# Fitting a minibinder to an outer membrane barrel

The target is an outer membrane protein beta-barrel domain-containing protein from Flavobacteriaceae. The binding site spans a largely hydrophobic face of its strands, neighbouring helices and a loop bearing tyrosine and tryptophan.

Target sequence: MNLKLTYTYFISSILLCFGMQSFAQEDSIDEYEQISDSIFFKDKYGLNIGLDLSRIGQSSWDSDYQGLEISADYRYSENLYIAAELGNETSTFNEQNIINETDGSYIKLGVNYNVYDNWIGMQNLIYVGIRYGFASYSQNLQSYRIYTTDDYFPSDIRDVDVSFSNLTASWIELQAGLRVNIFDNFYLGAHVQLKNMVSVSEINNFDNLYVPGFRRTFDNSNIGAGWGYSISYLIPIYSKTKTQAVDN

The binder has 64 residues, with two helices joined by a loop.

Starting sequence: DIINIIPHFLPFNIVLSIPLKILLKEQEERPPEKRNKKLEKILKELIEIPEKIIKESIKILKEQ

The two are predicted to dock like this:
Amino acid sequence: MNLKLTYTYFISSILLCFGMQSFAQEDSIDEYEQISDSIFFKDKYGLNIGLDLSRIGQSSWDSDYQGLEISADYRYSENLYIAAELGNETSTFNEQNIINETDGSYIKLGVNYNVYDNWIGMQNLIYVGIRYGFASYSQNLQSYRIYTTDDYFPSDIRDVDVSFSNLTASWIELQAGLRVNIFDNFYLGAHVQLKNMVSVSEINNFDNLYVPGFRRTFDNSNIGAGWGYSISYLIPIYSKTKTQAVDN
Amino acid sequence: DIINIIPHFLPFNIVLSIPLKILLKEQEERPPEKRNKKLEKILKELIEIPEKIIKESIKILKEQ
Repeated sequence: MNLKLTYTYFISSILLCFGMQSFAQEDSIDEYEQISDSIFFKDKYGLNIGLDLSRIGQSSWDSDYQGLEISADYRYSENLYIAAELGNETSTFNEQNIINETDGSYIKLGVNYNVYDNWIGMQNLIYVGIRYGFASYSQNLQSYRIYTTDDYFPSDIRDVDVSFSNLTASWIELQAGLRVNIFDNFYLGAHVQLKNMVSVSEINNFDNLYVPGFRRTFDNSNIGAGWGYSISYLIPIYSKTKTQAVDN
Repeated sequence: DIINIIPHFLPFNIVLSIPLKILLKEQEERPPEKRNKKLEKILKELIEIPEKIIKESIKILKEQ
């Protein structure tokens, strides 16, 4: 019962985040068209460099996980950002019959589109984004359990060291998120993700259990979901003059 | 198992509540004619979700 409730809240959060993006964009456009007076201000353009805190946090409490991800986005136009993420993950799958370690790096490239109509001088985001993700990784099978139907020999655990190297995967990822200024040029962000696997290396008589950047893959679904939160810093490069209409 | 999910999901919801509250405050500080009223209503409703998840997660942890 609580597991179904947790899934319901997670799915509802994703749907509301996407719905919020649509409402924010629609009303903002209409507001600009109706105002007769205006003021001028400088609108910052630059590079936002971020550190993913969610993977650092998981590394602190989950002894089976280490991960690090950095991000950058560049404001190409008023609402369009070119985005990239680069990361490395090590994850141990430790279920009753298998101990398997996955280690690798990934990159995601794509764009974010801001739908939040900022008030004078602000650069907060409510955004949607798309990524193409690519991972290069290996898996190392460390132990497995052999079941036998012969009562003469009990089940046995084998310690092994079998590596599956040169594995690759790619996926498409949709993001919806928030990024707000907390002080100076520092930003706090949170987002959710929906992912669809495009290609993944096949392993004879074994499954991909974890793909860096995509996460768990041991079910037969090509669909993943995730979330994250981050801190980032805006490096301003230039400004453009922007008009904000003001009613007298 | 729900206990295994809580360490991952709880921190996200704590952090998510901060941007939502900041955006709502920004809307409320605008002149009334510049506010996005649909967004304001949605933000108020959205803030309740992580707060409920946080309360429920803490309750489950206390019962263990």

Every structure here is predicted, and every outcome is computed from those models rather than measured. Each candidate is built from the running best, initially the starting design, and compared with it.

## 1. Positions 23 and 39

Binder Leu23, in the first helix, touches target Tyr116, Asn124, Ile126, Leu178 and Val180. Binder Leu39, in the second, meets target Met20, Ala24, Tyr116 and Ile126. What happens with isoleucine in place of Leu23 and valine in place of Leu39?

Result: The candidate ranks lower. Ile23 loses target Asn124, while Val39 touches only target Phe23 and Ala24. These beta-branched side chains may fit less well than leucine, though their effects cannot be separated.

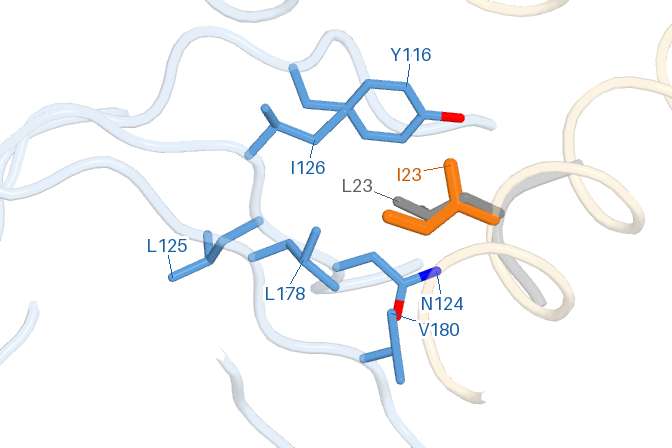
Isoleucine (orange) in place of Leu23 (gray), with target residues including Tyr116, Ile126 and Val180 in blue. Only one of the repeated predictions is pictured each time, with dashes for its possible hydrogen bonds; the discussion ignores those that don't recur across predictions.

## 2. Position 27

Binder Gln27, in the first helix, hydrogen-bonds to target Tyr116. How does methionine fare in its place?

Result: A predicted loss. Methionine rests against the tyrosine without the hydrogen bond, which probably accounts for some of the cost. Contacts with target Gln58 and Trp61 also disappear.

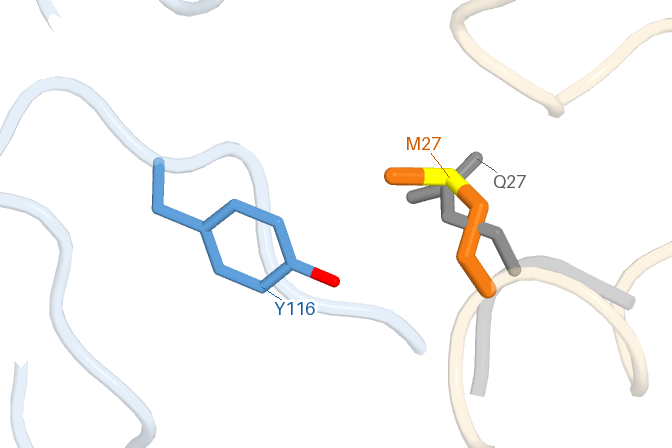
Methionine in place of Gln27, beside target Tyr116.

## 3. Positions 9 and 36

The binder's first-helix Phe9 lies against target Phe10 and Trp227, and its loop residue Asn36 touches target Asp27. What about tryptophan in place of Phe9 and leucine in place of Asn36?

Result: The pair ranks far lower, and the binder cannot be placed reliably. Tryptophan might crowd its aromatic neighbours, or leucine might suit the aspartate poorly, but no dependable contacts settle the matter.

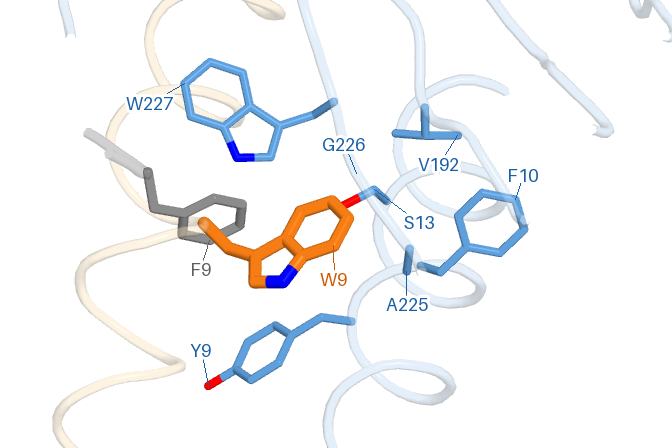
Tryptophan in place of Phe9, near target Phe10 and Trp227.

## 4. Positions 22 and 30

Binder Ile22, in the first helix, contacts target Val180. The binder's loop residue Arg30 lies against target Trp119 and hydrogen-bonds to target Tyr116 and the Asp117 backbone. What follows from proline in place of Ile22 and glutamine in place of Arg30?

Result: A large predicted loss, with no trustworthy model of the complex. Proline lacks the backbone hydrogen that helices rely on, and glutamine has less reach than arginine. Either could be responsible.

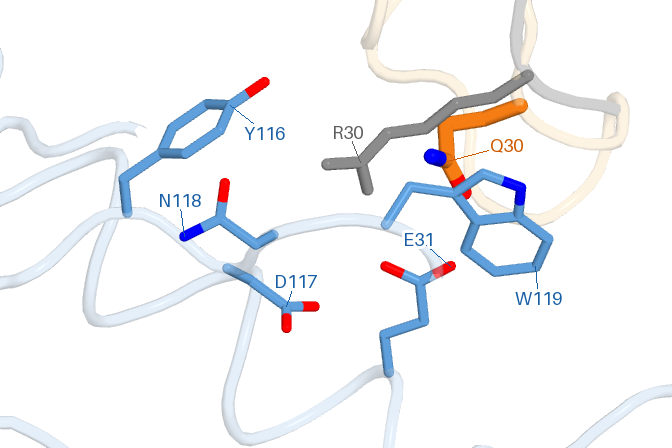
Glutamine in place of Arg30, overlaid on the earlier design's pose near target Tyr116, Asp117 and Trp119.

## 5. Position 27

The running best still has Gln27 and its hydrogen bond to target Tyr116. What does leucine do in its place?

Result: Leucine is predicted to impair binding. Like methionine, it touches the tyrosine but forms no hydrogen bond, and contacts with target Gln58 and Trp61 again drop away. Both candidates suggest that this position benefits from a polar group.

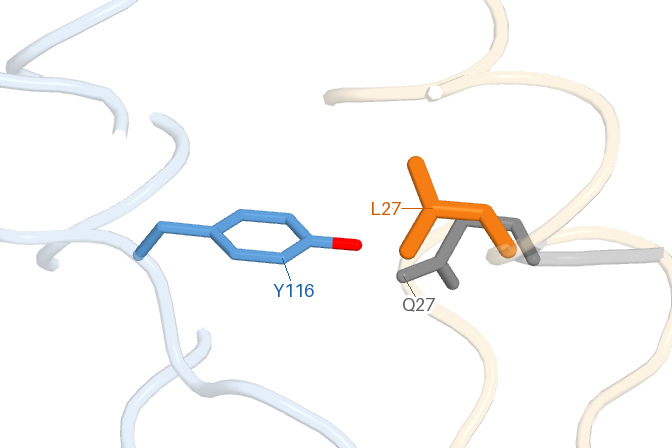
Leucine in place of Gln27, beside target Tyr116.

## 6. Positions 30 and 53

Binder Arg30 engages target Tyr116, Asp117 and Trp119, while the binder's second-helix Ile53 touches target Tyr9. How does valine in place of each perform?

Result: This candidate ranks lower, leaving the starting design as the running best. The valines keep contact with target Trp119 and Tyr9, but arginine's hydrogen bonds are gone. That is a plausible cause, although Val53 may contribute.

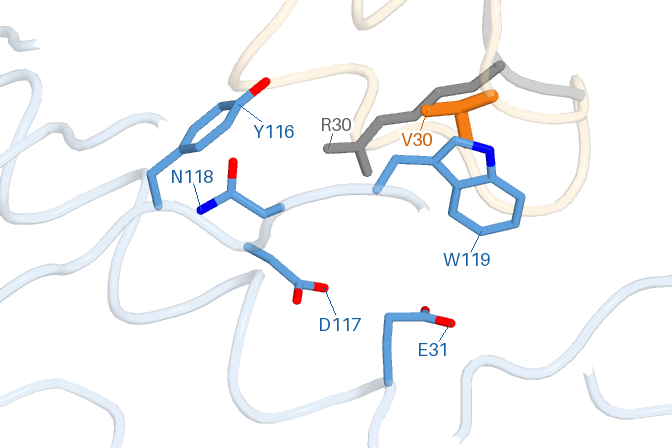
Valine in place of Arg30, near target Tyr116, Asp117 and Trp119.

## 7. Positions 7 and 34

Binder Pro7, in the first helix, sits against target Trp61, and binder Lys34, in the loop, against target Trp119. What comes of arginine in place of Pro7 and histidine in place of Lys34?

Result: A large predicted gain, and both substitutions enter the running best. Arg7 keeps the contact with target Trp61. His34 keeps target Trp119 and adds a hydrogen bond to the backbone of target Ala245. That bond may help, as may replacing a helical proline with a cation suited to an aromatic ring.

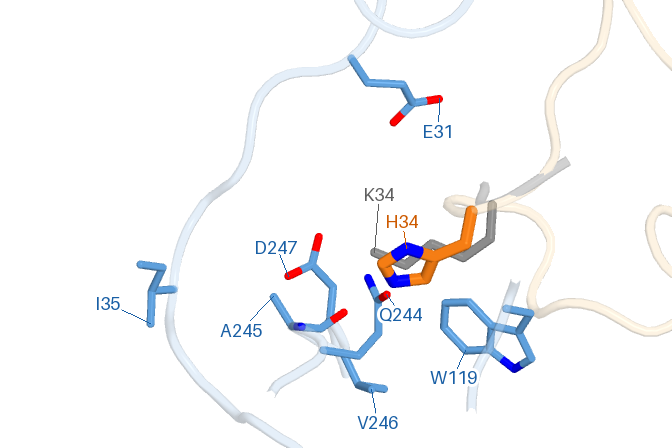
Histidine in place of Lys34, near target Trp119 and Ala245.

## 8. Positions 33 and 43

The binder's loop residue Glu33 only grazes target Asp247, and its second-helix Leu43 just brushes target Met20. What is the effect of lysine in place of Glu33 and asparagine in place of Leu43?

Result: The design ranks far lower. Lys33 makes a salt bridge with target Asp247, but binder Pro11 and Phe12 both lose target Tyr229. Asparagine, a poor helix former, may unsettle the binder's own packing, though neither substitution is tested alone.

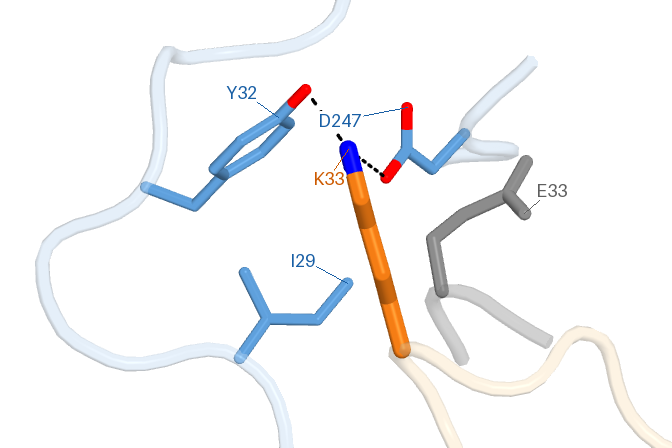
Lysine in place of Glu33, near target Tyr32 and Asp247.

## 9. Position 30

In the running best, Arg30 touches target Trp119 and hydrogen-bonds to the backbone of target Asp117. What if isoleucine takes its place?

Result: The substitution is predicted to impair binding. Ile30 retains the tryptophan contact but loses the bond, and binder Glu26 trades its bonds to target Tyr116 and Trp119 for one to Asn124. Arginine seems to support a polar network here, consistent with the glutamine and valine candidates.

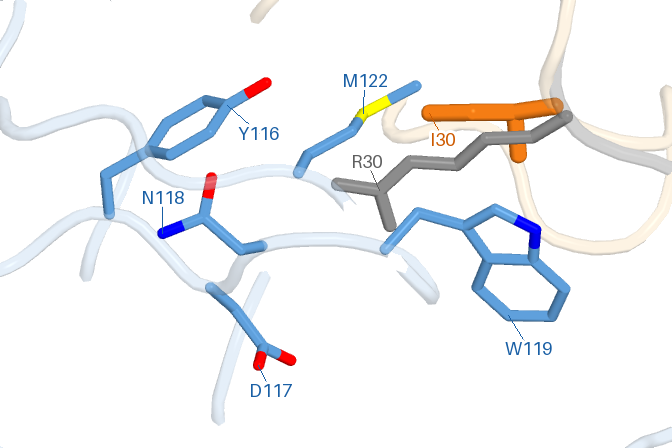
Isoleucine in place of Arg30, near target Tyr116, Asp117 and Trp119.

## 10. Position 2

Binder Ile2, at the start of the first helix, touches target Leu3. How does valine compare in its place?

Result: The ranking hardly moves, so Ile2 stays. Valine touches target Asn2 instead, suggesting that little depends on the exact packing at this tip.

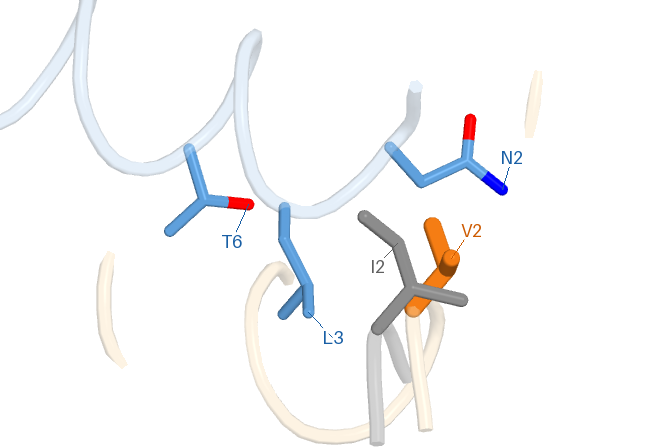
Valine in place of Ile2, near target Asn2, Leu3 and Thr6.

## 11. Positions 8 and 34

The binder's first-helix His8 contacts target Gln58, Trp61 and Trp227. Its His34 touches target Trp119 and bonds to the Ala245 backbone. What happens with asparagine in place of His8 and lysine in place of His34?

Result: Essentially a tie, and neither is kept. Asn8 preserves histidine's contacts and adds a hydrogen bond to target Trp61, while Lys34 loses the backbone bond. This hints that Arg7 matters more in candidate 7, but Asn8 could be offsetting a loss at position 34.

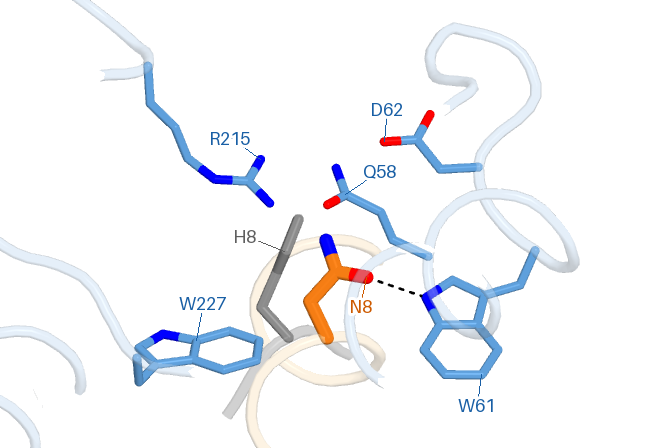
Asparagine in place of His8, near target Gln58, Trp61 and Trp227.

## 12. Positions 9 and 12

Binder Phe9 meets target Phe10 and Trp227. One helical turn along, Phe12 covers target Ala190, His191, Val192, Trp227, Gly228 and Tyr229. How do tyrosine in place of Phe9 and glutamate in place of Phe12 fare?

Result: The predicted loss is large, and the binder's placement becomes uncertain. Putting a charge against this mostly nonpolar surface is probably costly. Tyrosine's hydroxyl may also interfere.

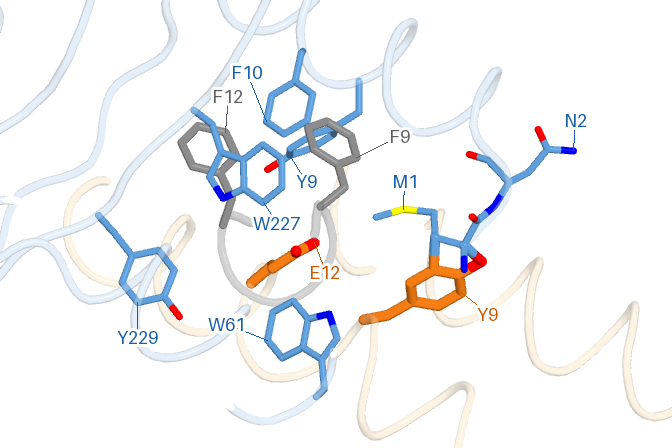
Glutamate in place of Phe12 and tyrosine in place of Phe9, with target Phe10, Trp227 and Tyr229.

## 13. Position 19

Binder Pro19, within the first helix, touches target Leu178 and Val180. What does isoleucine do in its place?

Result: It is predicted to improve binding and joins the running best. Ile19 keeps both contacts and reaches target Leu188, Gly189 and Ala190, although binder Leu16 loses that alanine. The larger side chain likely covers the hydrophobic strands better, and removing proline may steady the helix.

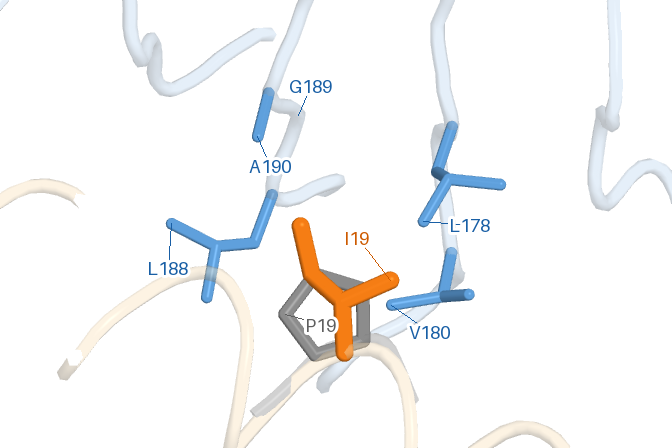
Isoleucine in place of Pro19, near target Leu178, Val180 and Leu188.

## 14. Position 8

Binder His8 still lies against target Gln58, Trp61 and Trp227. What about serine in its place?

Result: The two rank about level, and His8 remains. Serine touches only target Trp61, while the binder's second helix picks up contacts with target Leu5 and Tyr9. As the asparagine candidate also hints, histidine's ring appears dispensable.

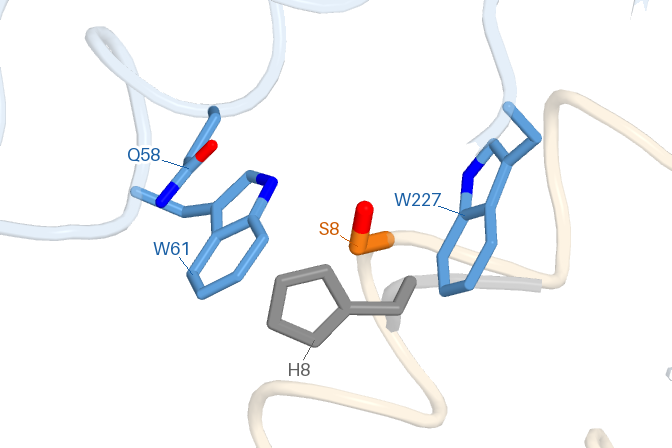
Serine in place of His8, near target Gln58, Trp61 and Trp227.

## 15. Position 15

Binder Val15, in the first helix, contacts target Leu188 and Tyr229. How does threonine perform in its place?

Result: No clear change is predicted, so Val15 stays. Threonine keeps both contacts, probably because its shape resembles valine's despite the hydroxyl.

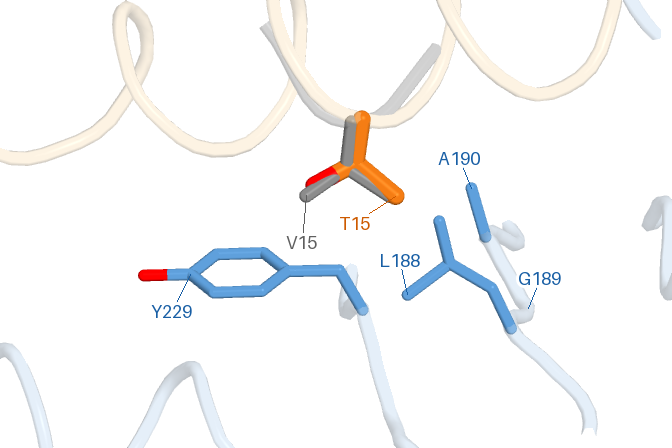
Threonine in place of Val15, near target Leu188 and Tyr229.

## The best design

Candidate 13 is the best overall and ranks far higher than the start. It carries arginine in place of Pro7, isoleucine in place of Pro19 and histidine in place of Lys34, and its interface is predicted with confidence.

Final sequence: DIINIIRHFLPFNIVLSIILKILLKEQEERPPEHRNKKLEKILKELIEIPEKIIKESIKILKEQ

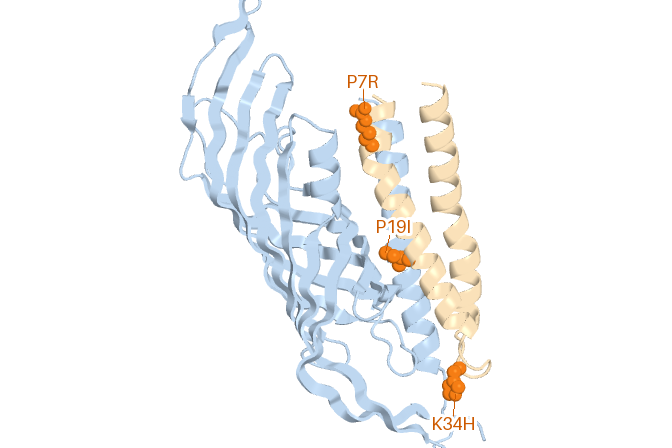
The final complex, with the target pale blue, the binder pale orange and side chains that differ from the start as orange spheres.

## What this target wants from a binder

The predictions favor a first helix that presents a hydrophobic face to the barrel. Binder Phe9 and Phe12 meet the aromatic patch around target Trp227, while binder Ile19, Ile22 and Leu23 gather around target Val180. Isoleucine at position 19 is the only substitution to give a predicted gain alone. Arg7 and His34 are favored as a pair.

Near the target's loop, the predictions favor hydrogen bonding: binder Gln27 with target Tyr116, and binder Arg30 with the target's Asp117 backbone. The hydrophobic replacements tried there rank lower even though they stay in contact. Binder positions 2, 8 and 15 look more tolerant of similar or smaller side chains.

Paired substitutions argue, less specifically, against charge at position 12, larger rings at 9, proline at 22, beta-branching at 23 and 39, and asparagine at 43. A new salt bridge can accompany a large predicted loss, so each added contact needs weighing against changes across the whole interface.